User: The target is AlpA, a DNA-binding transcriptional regulator from Comamonadaceae, and the binder is an antibody Fv.

Target sequence: MKRKEEAQIKEDQPMPSPTMPRLLTLEQVLELTTISRSTWYRGVKARVYPQAVKISARRRAWREDQIARLVA

Starting Fv: VH: EVQLVESGGALVQPGRSLRLSCAASGFPFRFYPMHWVRQAPGKGLEWVSGIDKSGTPLGYADSVKGRFTISRDNAKNSLYLQVNSLRAEDTALYYCVKGKPIKIGPDGIGDILDYWGQGTLVTVSS VL: DIVMTQFPLSLPVTPGEPASISCRSSQSLLNSNGYNLLDWYLQKPGQSPQLLIYLASNRFSGVPDRFSGSGSGTDFTLKISRVEAEDVGVYYCMQFYNGRTFGQGTRLEIK

Folding the sequences together gives this model.
Amino acid sequence: MKRKEEAQIKEDQPMPSPTMPRLLTLEQVLELTTISRSTWYRGVKARVYPQAVKISARRRAWREDQIARLVA
Amino acid sequence: EVQLVESGGALVQPGRSLRLSCAASGFPFRFYPMHWVRQAPGKGLEWVSGIDKSGTPLGYADSVKGRFTISRDNAKNSLYLQVNSLRAEDTALYYCVKGKPIKIGPDGIGDILDYWGQGTLVTVSS
Amino acid sequence: DIVMTQFPLSLPVTPGEPASISCRSSQSLLNSNGYNLLDWYLQKPGQSPQLLIYLASNRFSGVPDRFSGSGSGTDFTLKISRVEAEDVGVYYCMQFYNGRTFGQGTRLEIK
């Protein structure tokens, strides 16, 4: 039985960050979609494919739920 | 790293049933087709069955049709094989196998067997 | 049903020498888009099988370049340019044109 959280979070605690969505690496995206790296990035630039989420200064990922719709 | 851990193999009498399980981790399981491949002691490999990402069976080897049922639970990252009416010839090491989608045409998608577990042993003996 | 036949079934090799394993299917594995739906696997002693070559000629990630696959239609070959001790094991071809069927295996041994 999952315990229901209080409707109010105490003011002296920072608000928790939203739960991060599950993310996929470029390699996982290319594997799942069977799309070449160059075609993928062309589609991202053209906004045909989902935009990347920046994980760090040099790391990009894609939301799992967005990729799931592409490969459904 | 991809991990596939099979369980449920046992020594059983003919006519009995077992449920084989495979716990998957290290990849987004719900997107991948999965397979069972078996190997009788000292023998070659036999594909048993596969299942697509949505839980629809891809087929069964003729030797197991009507007796074996493949299934998956994407919420638990688990693959299953219900093995009923076991026979001596079902004695084998049963591998859980990950599929990897590959392009085989403009609209054609197949899959290759890119990761294999260590297997779980089913021994059917009287 | 597609029958896969491998030869030889046993292949003793001196380390450093080349090896060649043949696989023949009872019908063409070439699909209408020009892909040969045949893969090669290696099972080393005491280990699970591992993918070596897919679609007849593509090396899987991490497979050394001394392994190569060739052929089309019904006749396929796996070559090892210079056999090493770690290459011992049983090699299987597998078709996935219709269902999935493995060959009987070729046992590669150091003599």

What is the site like?

Reply: It is mostly helical. AlpA offers hydrophobic Leu24, Leu32, Ala68 and Val71, acidic Glu31 and Glu64, and Thr34 in a loop. Antibody residues carry H: or L: for the heavy or light chain, target residues have no prefix, and numbering is sequential along each chain. All structures and outcomes here are computed, not measured.

User: What happens with H:Pro28→Glu, H:Phe31→Trp, H:Tyr32→Arg and H:Lys98→Pro?

Reply: Predicted affinity decreases. Originally, the three CDR-H1 residues cover a patch including Leu24 and Leu32, while H:Tyr32 hydrogen-bonds to Glu31 and H:Lys98 forms a salt bridge with it. The variant cannot be placed reliably, so its contacts are unknown.

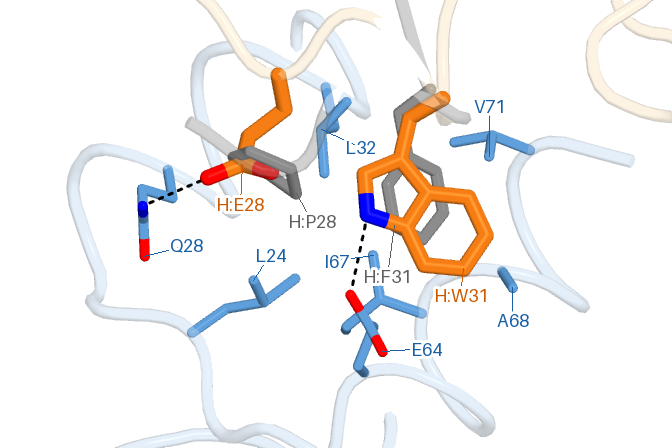
H:Phe31→Trp and H:Pro28→Glu near Leu24, Gln28, Leu32 and Glu64, with old side chains gray, new ones orange and target residues blue. The close-ups each come from a single predicted structure, whose polar contacts are dashed; the text goes by what most predictions agree on, which may be fewer bonds.

User: And H:Ile102→Thr alone?

Reply: It lowers predicted affinity relative to the start. This CDR-H3 isoleucine only grazes Thr34, and the variant's position is uncertain, so the contacts do not explain the loss.

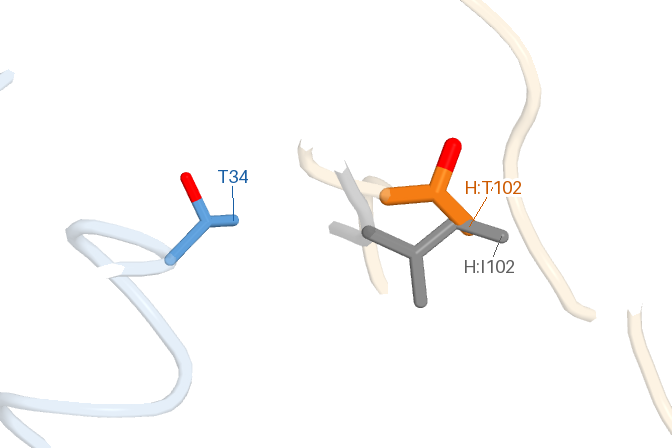
H:Ile102→Thr beside Thr34, overlaid on the earlier pose.

User: What about H:Lys53→Met, H:Lys98→Leu, H:Pro101→Ser and H:Lys103→Arg?

Reply: Predicted affinity falls, and no dependable complex emerges. H:Lys53 in CDR-H2 originally hydrogen-bonds to the Val71 backbone and H:Lys98 pairs with Glu31, while the other two hardly reach AlpA. Nonpolar replacements for those two lysines plausibly cost both interactions.

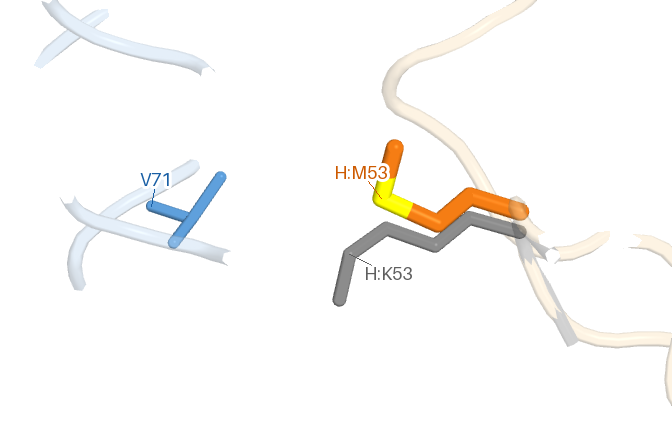
H:Lys53→Met beside Val71, overlaid on the earlier pose.

User: How do H:Tyr32→Met, H:Lys100→Leu, H:Ile109→Phe and H:Asp114→Arg fare?

Reply: This design also decreases predicted affinity, with its placement unresolved. Replacing H:Asp114 might ease repulsion from Glu31, but methionine and leucine cannot reproduce the hydrogen bond and salt bridge that H:Tyr32 and H:Lys100 make there. H:Ile109, which rests against Thr34, changes too, so no single cause stands out.

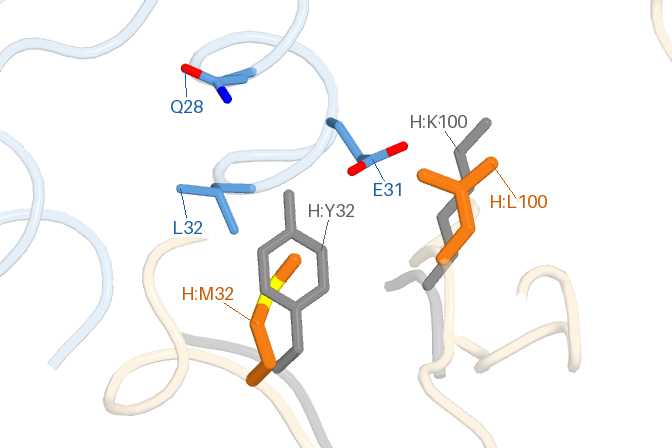
H:Tyr32→Met and H:Lys100→Leu near Gln28, Glu31 and Leu32, overlaid on the earlier pose.

User: What does H:Lys100→Asn do?

Reply: Predicted affinity drops. The CDR-H3 lysine lies against Glu31 and pairs with its charge. The new contacts are uncertain, but asparagine probably lacks the reach, as well as the charge, to stand in.

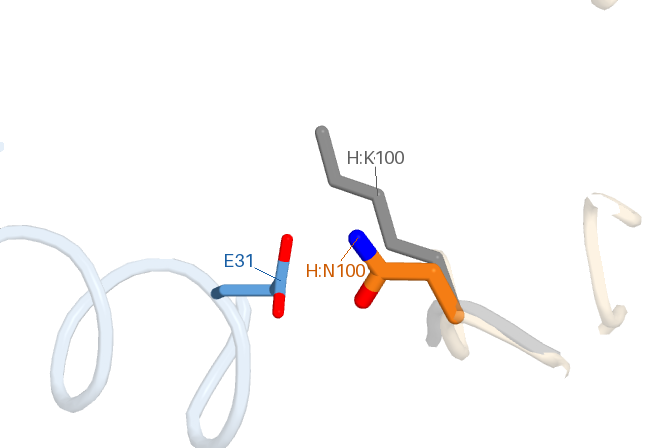
H:Lys100→Asn beside Glu31, overlaid on the earlier pose.

User: And H:Arg30→Tyr?

Reply: The result is lower predicted affinity, without a trustworthy pose. This CDR-H1 arginine leans on Glu64 and forms a salt bridge that neutral tyrosine cannot make, a likely reason for the loss.

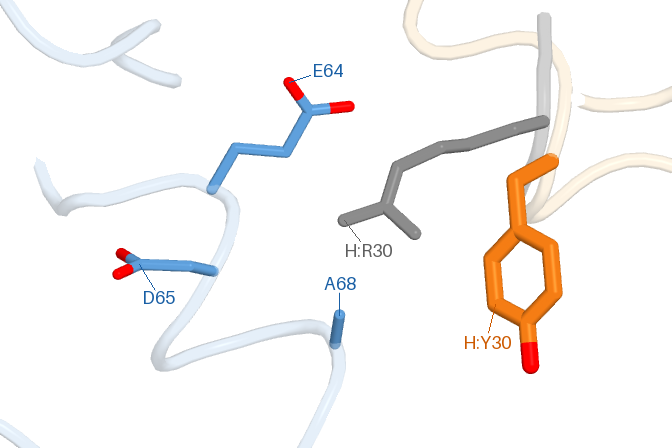
H:Arg30→Tyr near Glu64, Asp65 and Ala68.

User: What comes of H:Arg30→Thr, H:Phe31→Ala, H:Pro101→Ala and H:Ile109→Phe?

Reply: Predicted affinity decreases, and the arrangement is unclear. Threonine gives up the charge facing Glu64, and alanine removes the ring covering Leu24, Leu32, Ala68 and Val71. Either could matter, as could the two substitutions near Thr34.

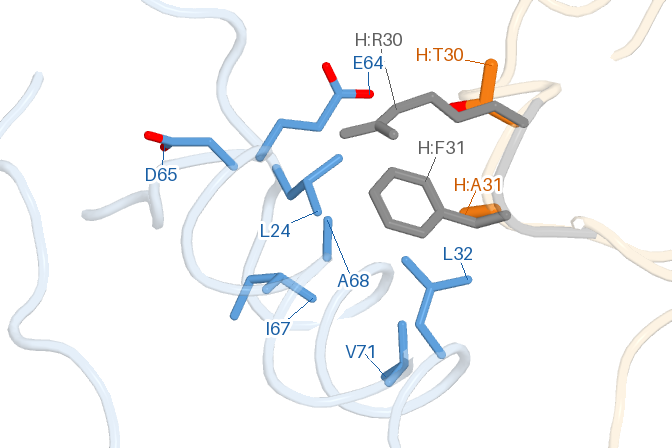
H:Phe31→Ala and H:Arg30→Thr near Leu24, Leu32, Glu64 and Ala68, overlaid on the earlier pose.

User: How about H:Phe31→Tyr, H:Tyr32→Ser, H:Lys53→Glu and H:Ile102→Tyr?

Reply: Predicted affinity goes down, leaving the start as the best design so far. No reliable structure shows why. Serine may lose the packing against Glu31 and Leu32, and glutamate cannot donate lysine's hydrogen bond to the Val71 backbone.

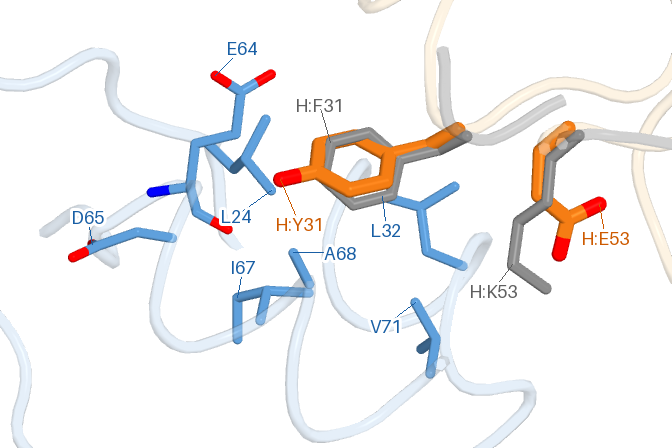
H:Phe31→Tyr and H:Lys53→Glu near Leu32, Glu64, Ala68 and Val71, overlaid on the earlier pose.

User: What about H:Phe31→Leu?

Reply: Predicted affinity increases, making this the best design so far. Leucine keeps the contacts with Leu32, Glu64 and Ala68 but gives up Leu24 and Val71, and the salt bridge from H:Lys100 to Glu31 also disappears. Those losses do not explain a gain, though a smaller, branched hydrophobic side chain may fit more comfortably.

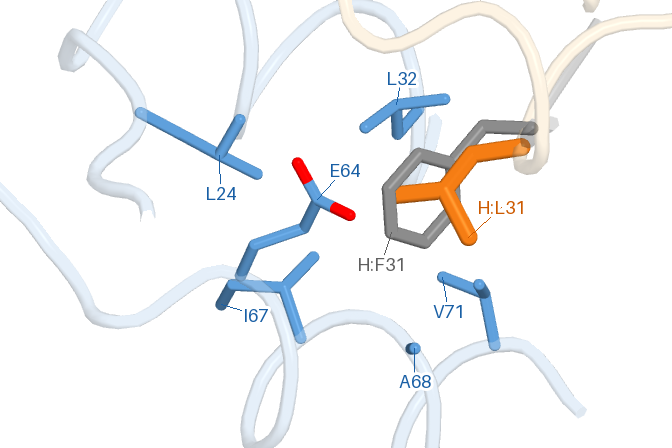
H:Phe31→Leu among Leu24, Leu32, Glu64, Ala68 and Val71.

User: From there, what does H:Leu31→Tyr do?

Reply: It causes a large decrease in predicted affinity, so leucine stays. A defined fit against Leu32, Glu64 and Ala68 gives way to an uncertain placement. A bulky ring with a polar hydroxyl may suit this largely hydrophobic patch poorly.

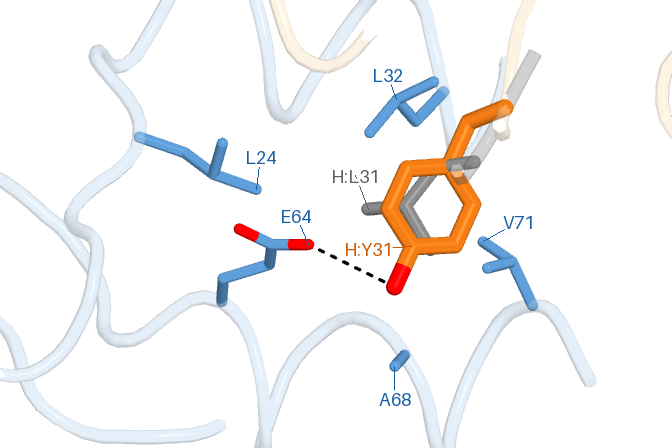
H:Leu31→Tyr among Leu24, Leu32, Glu64, Ala68 and Val71.

User: And H:Gly108→Lys?

Reply: Predicted affinity rises, and the substitution is carried forward. Neither residue makes a lasting contact with AlpA, so any explanation is tentative. Lysine might restrict the flexibility of CDR-H3 or add distant attraction to the acidic site.

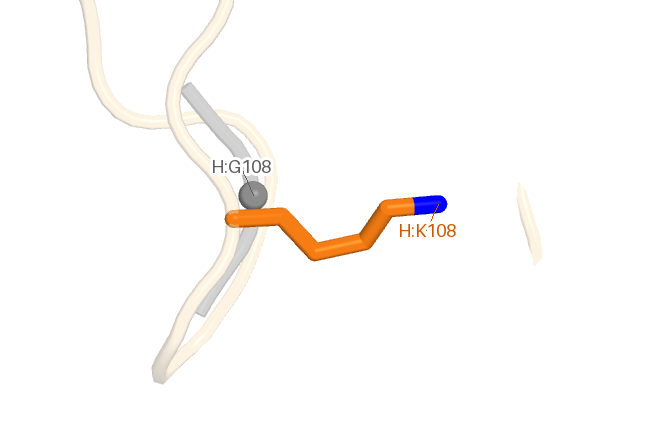
H:Gly108→Lys, with no target residue close enough to draw.

User: What happens with H:Lys100→Arg?

Reply: It increases predicted affinity and joins the best design so far. Lysine at this stage touches Glu31 without a salt bridge, whereas arginine keeps the packing and restores the bridge. Its long side chain and broad charged tip probably reach the carboxylate more easily, consistent with the loss from short, neutral asparagine.

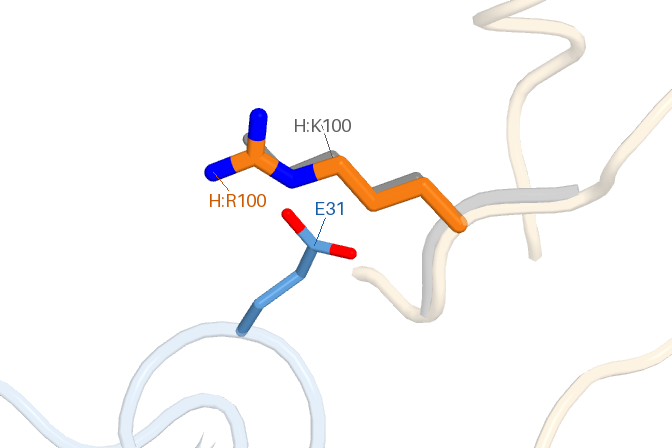
H:Lys100→Arg beside Glu31.

User: How does H:Asp111→Thr fare?

Reply: Predicted affinity declines, so aspartate remains. Neither side chain at this CDR-H3 position consistently touches AlpA, and H:Pro101 even gains a contact with Leu32. The contacts leave the decrease unexplained.

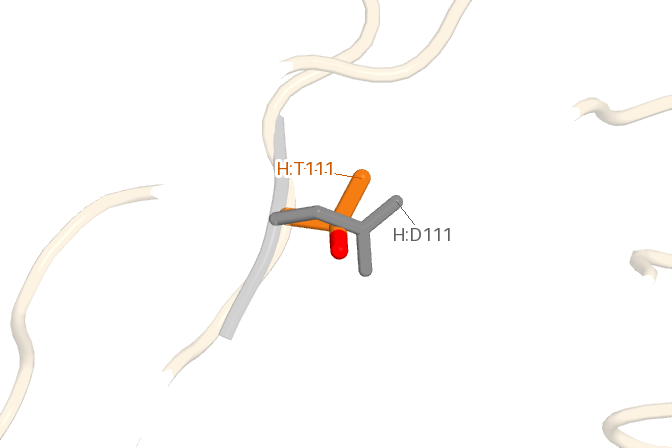
H:Asp111→Thr, with no target residue close enough to draw.

User: What about L:Asn33→Tyr?

Reply: Predicted affinity is essentially unchanged, and the substitution is not kept. This CDR-L1 position has no persistent target contact with either residue, which may be why it tolerates the swap.

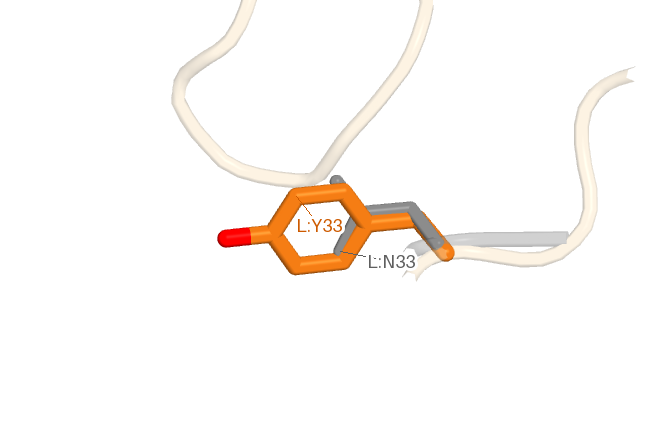
L:Asn33→Tyr, with the old binder overlaid on the new pose and no target residue close enough to draw.

User: And H:Lys103→Arg alone?

Reply: Predicted affinity holds about level, so the best design so far stands. The CDR-H3 lysine only brushes Thr34, while arginine hydrogen-bonds to it. The new bond may merely repay the cost of displacing water.

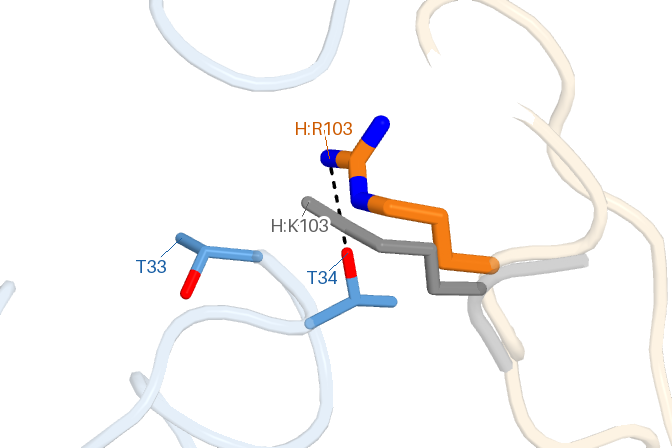
H:Lys103→Arg near Thr33 and Thr34.

User: What do H:Pro33→Val, H:Lys103→Arg, H:Ile112→Thr and L:Tyr97→Phe do together?

Reply: They increase predicted affinity, and all four are kept. H:Arg103 again hydrogen-bonds to Thr34, but alone it makes no clear difference. The other positions, in CDR-H1, CDR-H3 and CDR-L3, lack stable target contacts before and after. They may adjust loop shape, though no single substitution can take the credit.

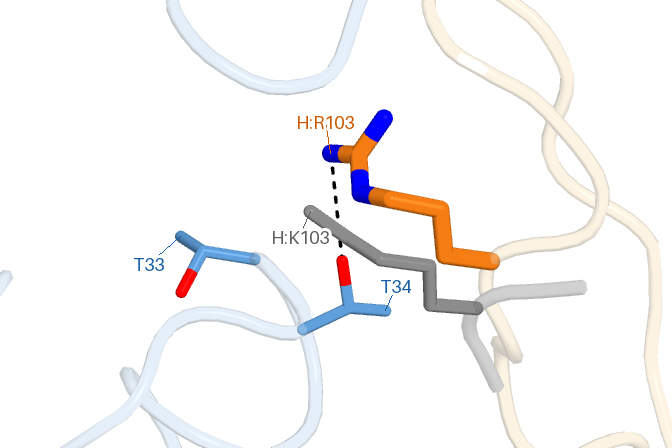
H:Lys103→Arg in the combined design, near Thr33 and Thr34.

User: Which design is best overall, and what does this target want?

Reply: The best carries H:Phe31→Leu, H:Pro33→Val, H:Lys100→Arg, H:Lys103→Arg, H:Gly108→Lys, H:Ile112→Thr and L:Tyr97→Phe. Its predicted affinity is far above that of the start, and its interface is modelled with confidence.

Its sequence: VH: EVQLVESGGALVQPGRSLRLSCAASGFPFRLYVMHWVRQAPGKGLEWVSGIDKSGTPLGYADSVKGRFTISRDNAKNSLYLQVNSLRAEDTALYYCVKGRPIRIGPDKIGDTLDYWGQGTLVTVSS VL: DIVMTQFPLSLPVTPGEPASISCRSSQSLLNSNGYNLLDWYLQKPGQSPQLLIYLASNRFSGVPDRFSGSGSGTDFTLKISRVEAEDVGVYYCMQFFNGRTFGQGTRLEIK

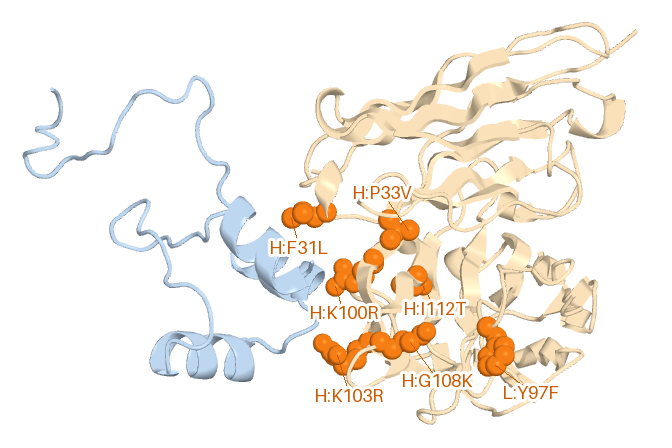
The whole final complex, with the target pale blue, the binder pale orange and side chains that differ from the start as orange spheres.

The predictions favor a heavy-chain interface that combines hydrophobic packing with positive charges facing AlpA's glutamates. Leucine is the best residue tried at H:31, against Leu32, Glu64 and Ala68, and arginine is the best tried at H:100, against Glu31. H:Lys98 and H:Tyr32 also engage Glu31, while H:Arg30 pairs with Glu64.

Around these, H:Pro28 rests on Leu24, H:Lys53 hydrogen-bonds to the Val71 backbone and H:Arg103 to Thr34. The individual value of H:Pro28, H:Tyr32, H:Lys53 and H:Lys98 is uncertain, since they change only in groups. Positions without a regular contact count too, with lysine favored over glycine at H:108 and aspartate over threonine at H:111.

The predictions argue against tyrosine at H:31, threonine at H:102, neutral replacements for the charges at H:30 and H:100, and replacing several contact residues at once.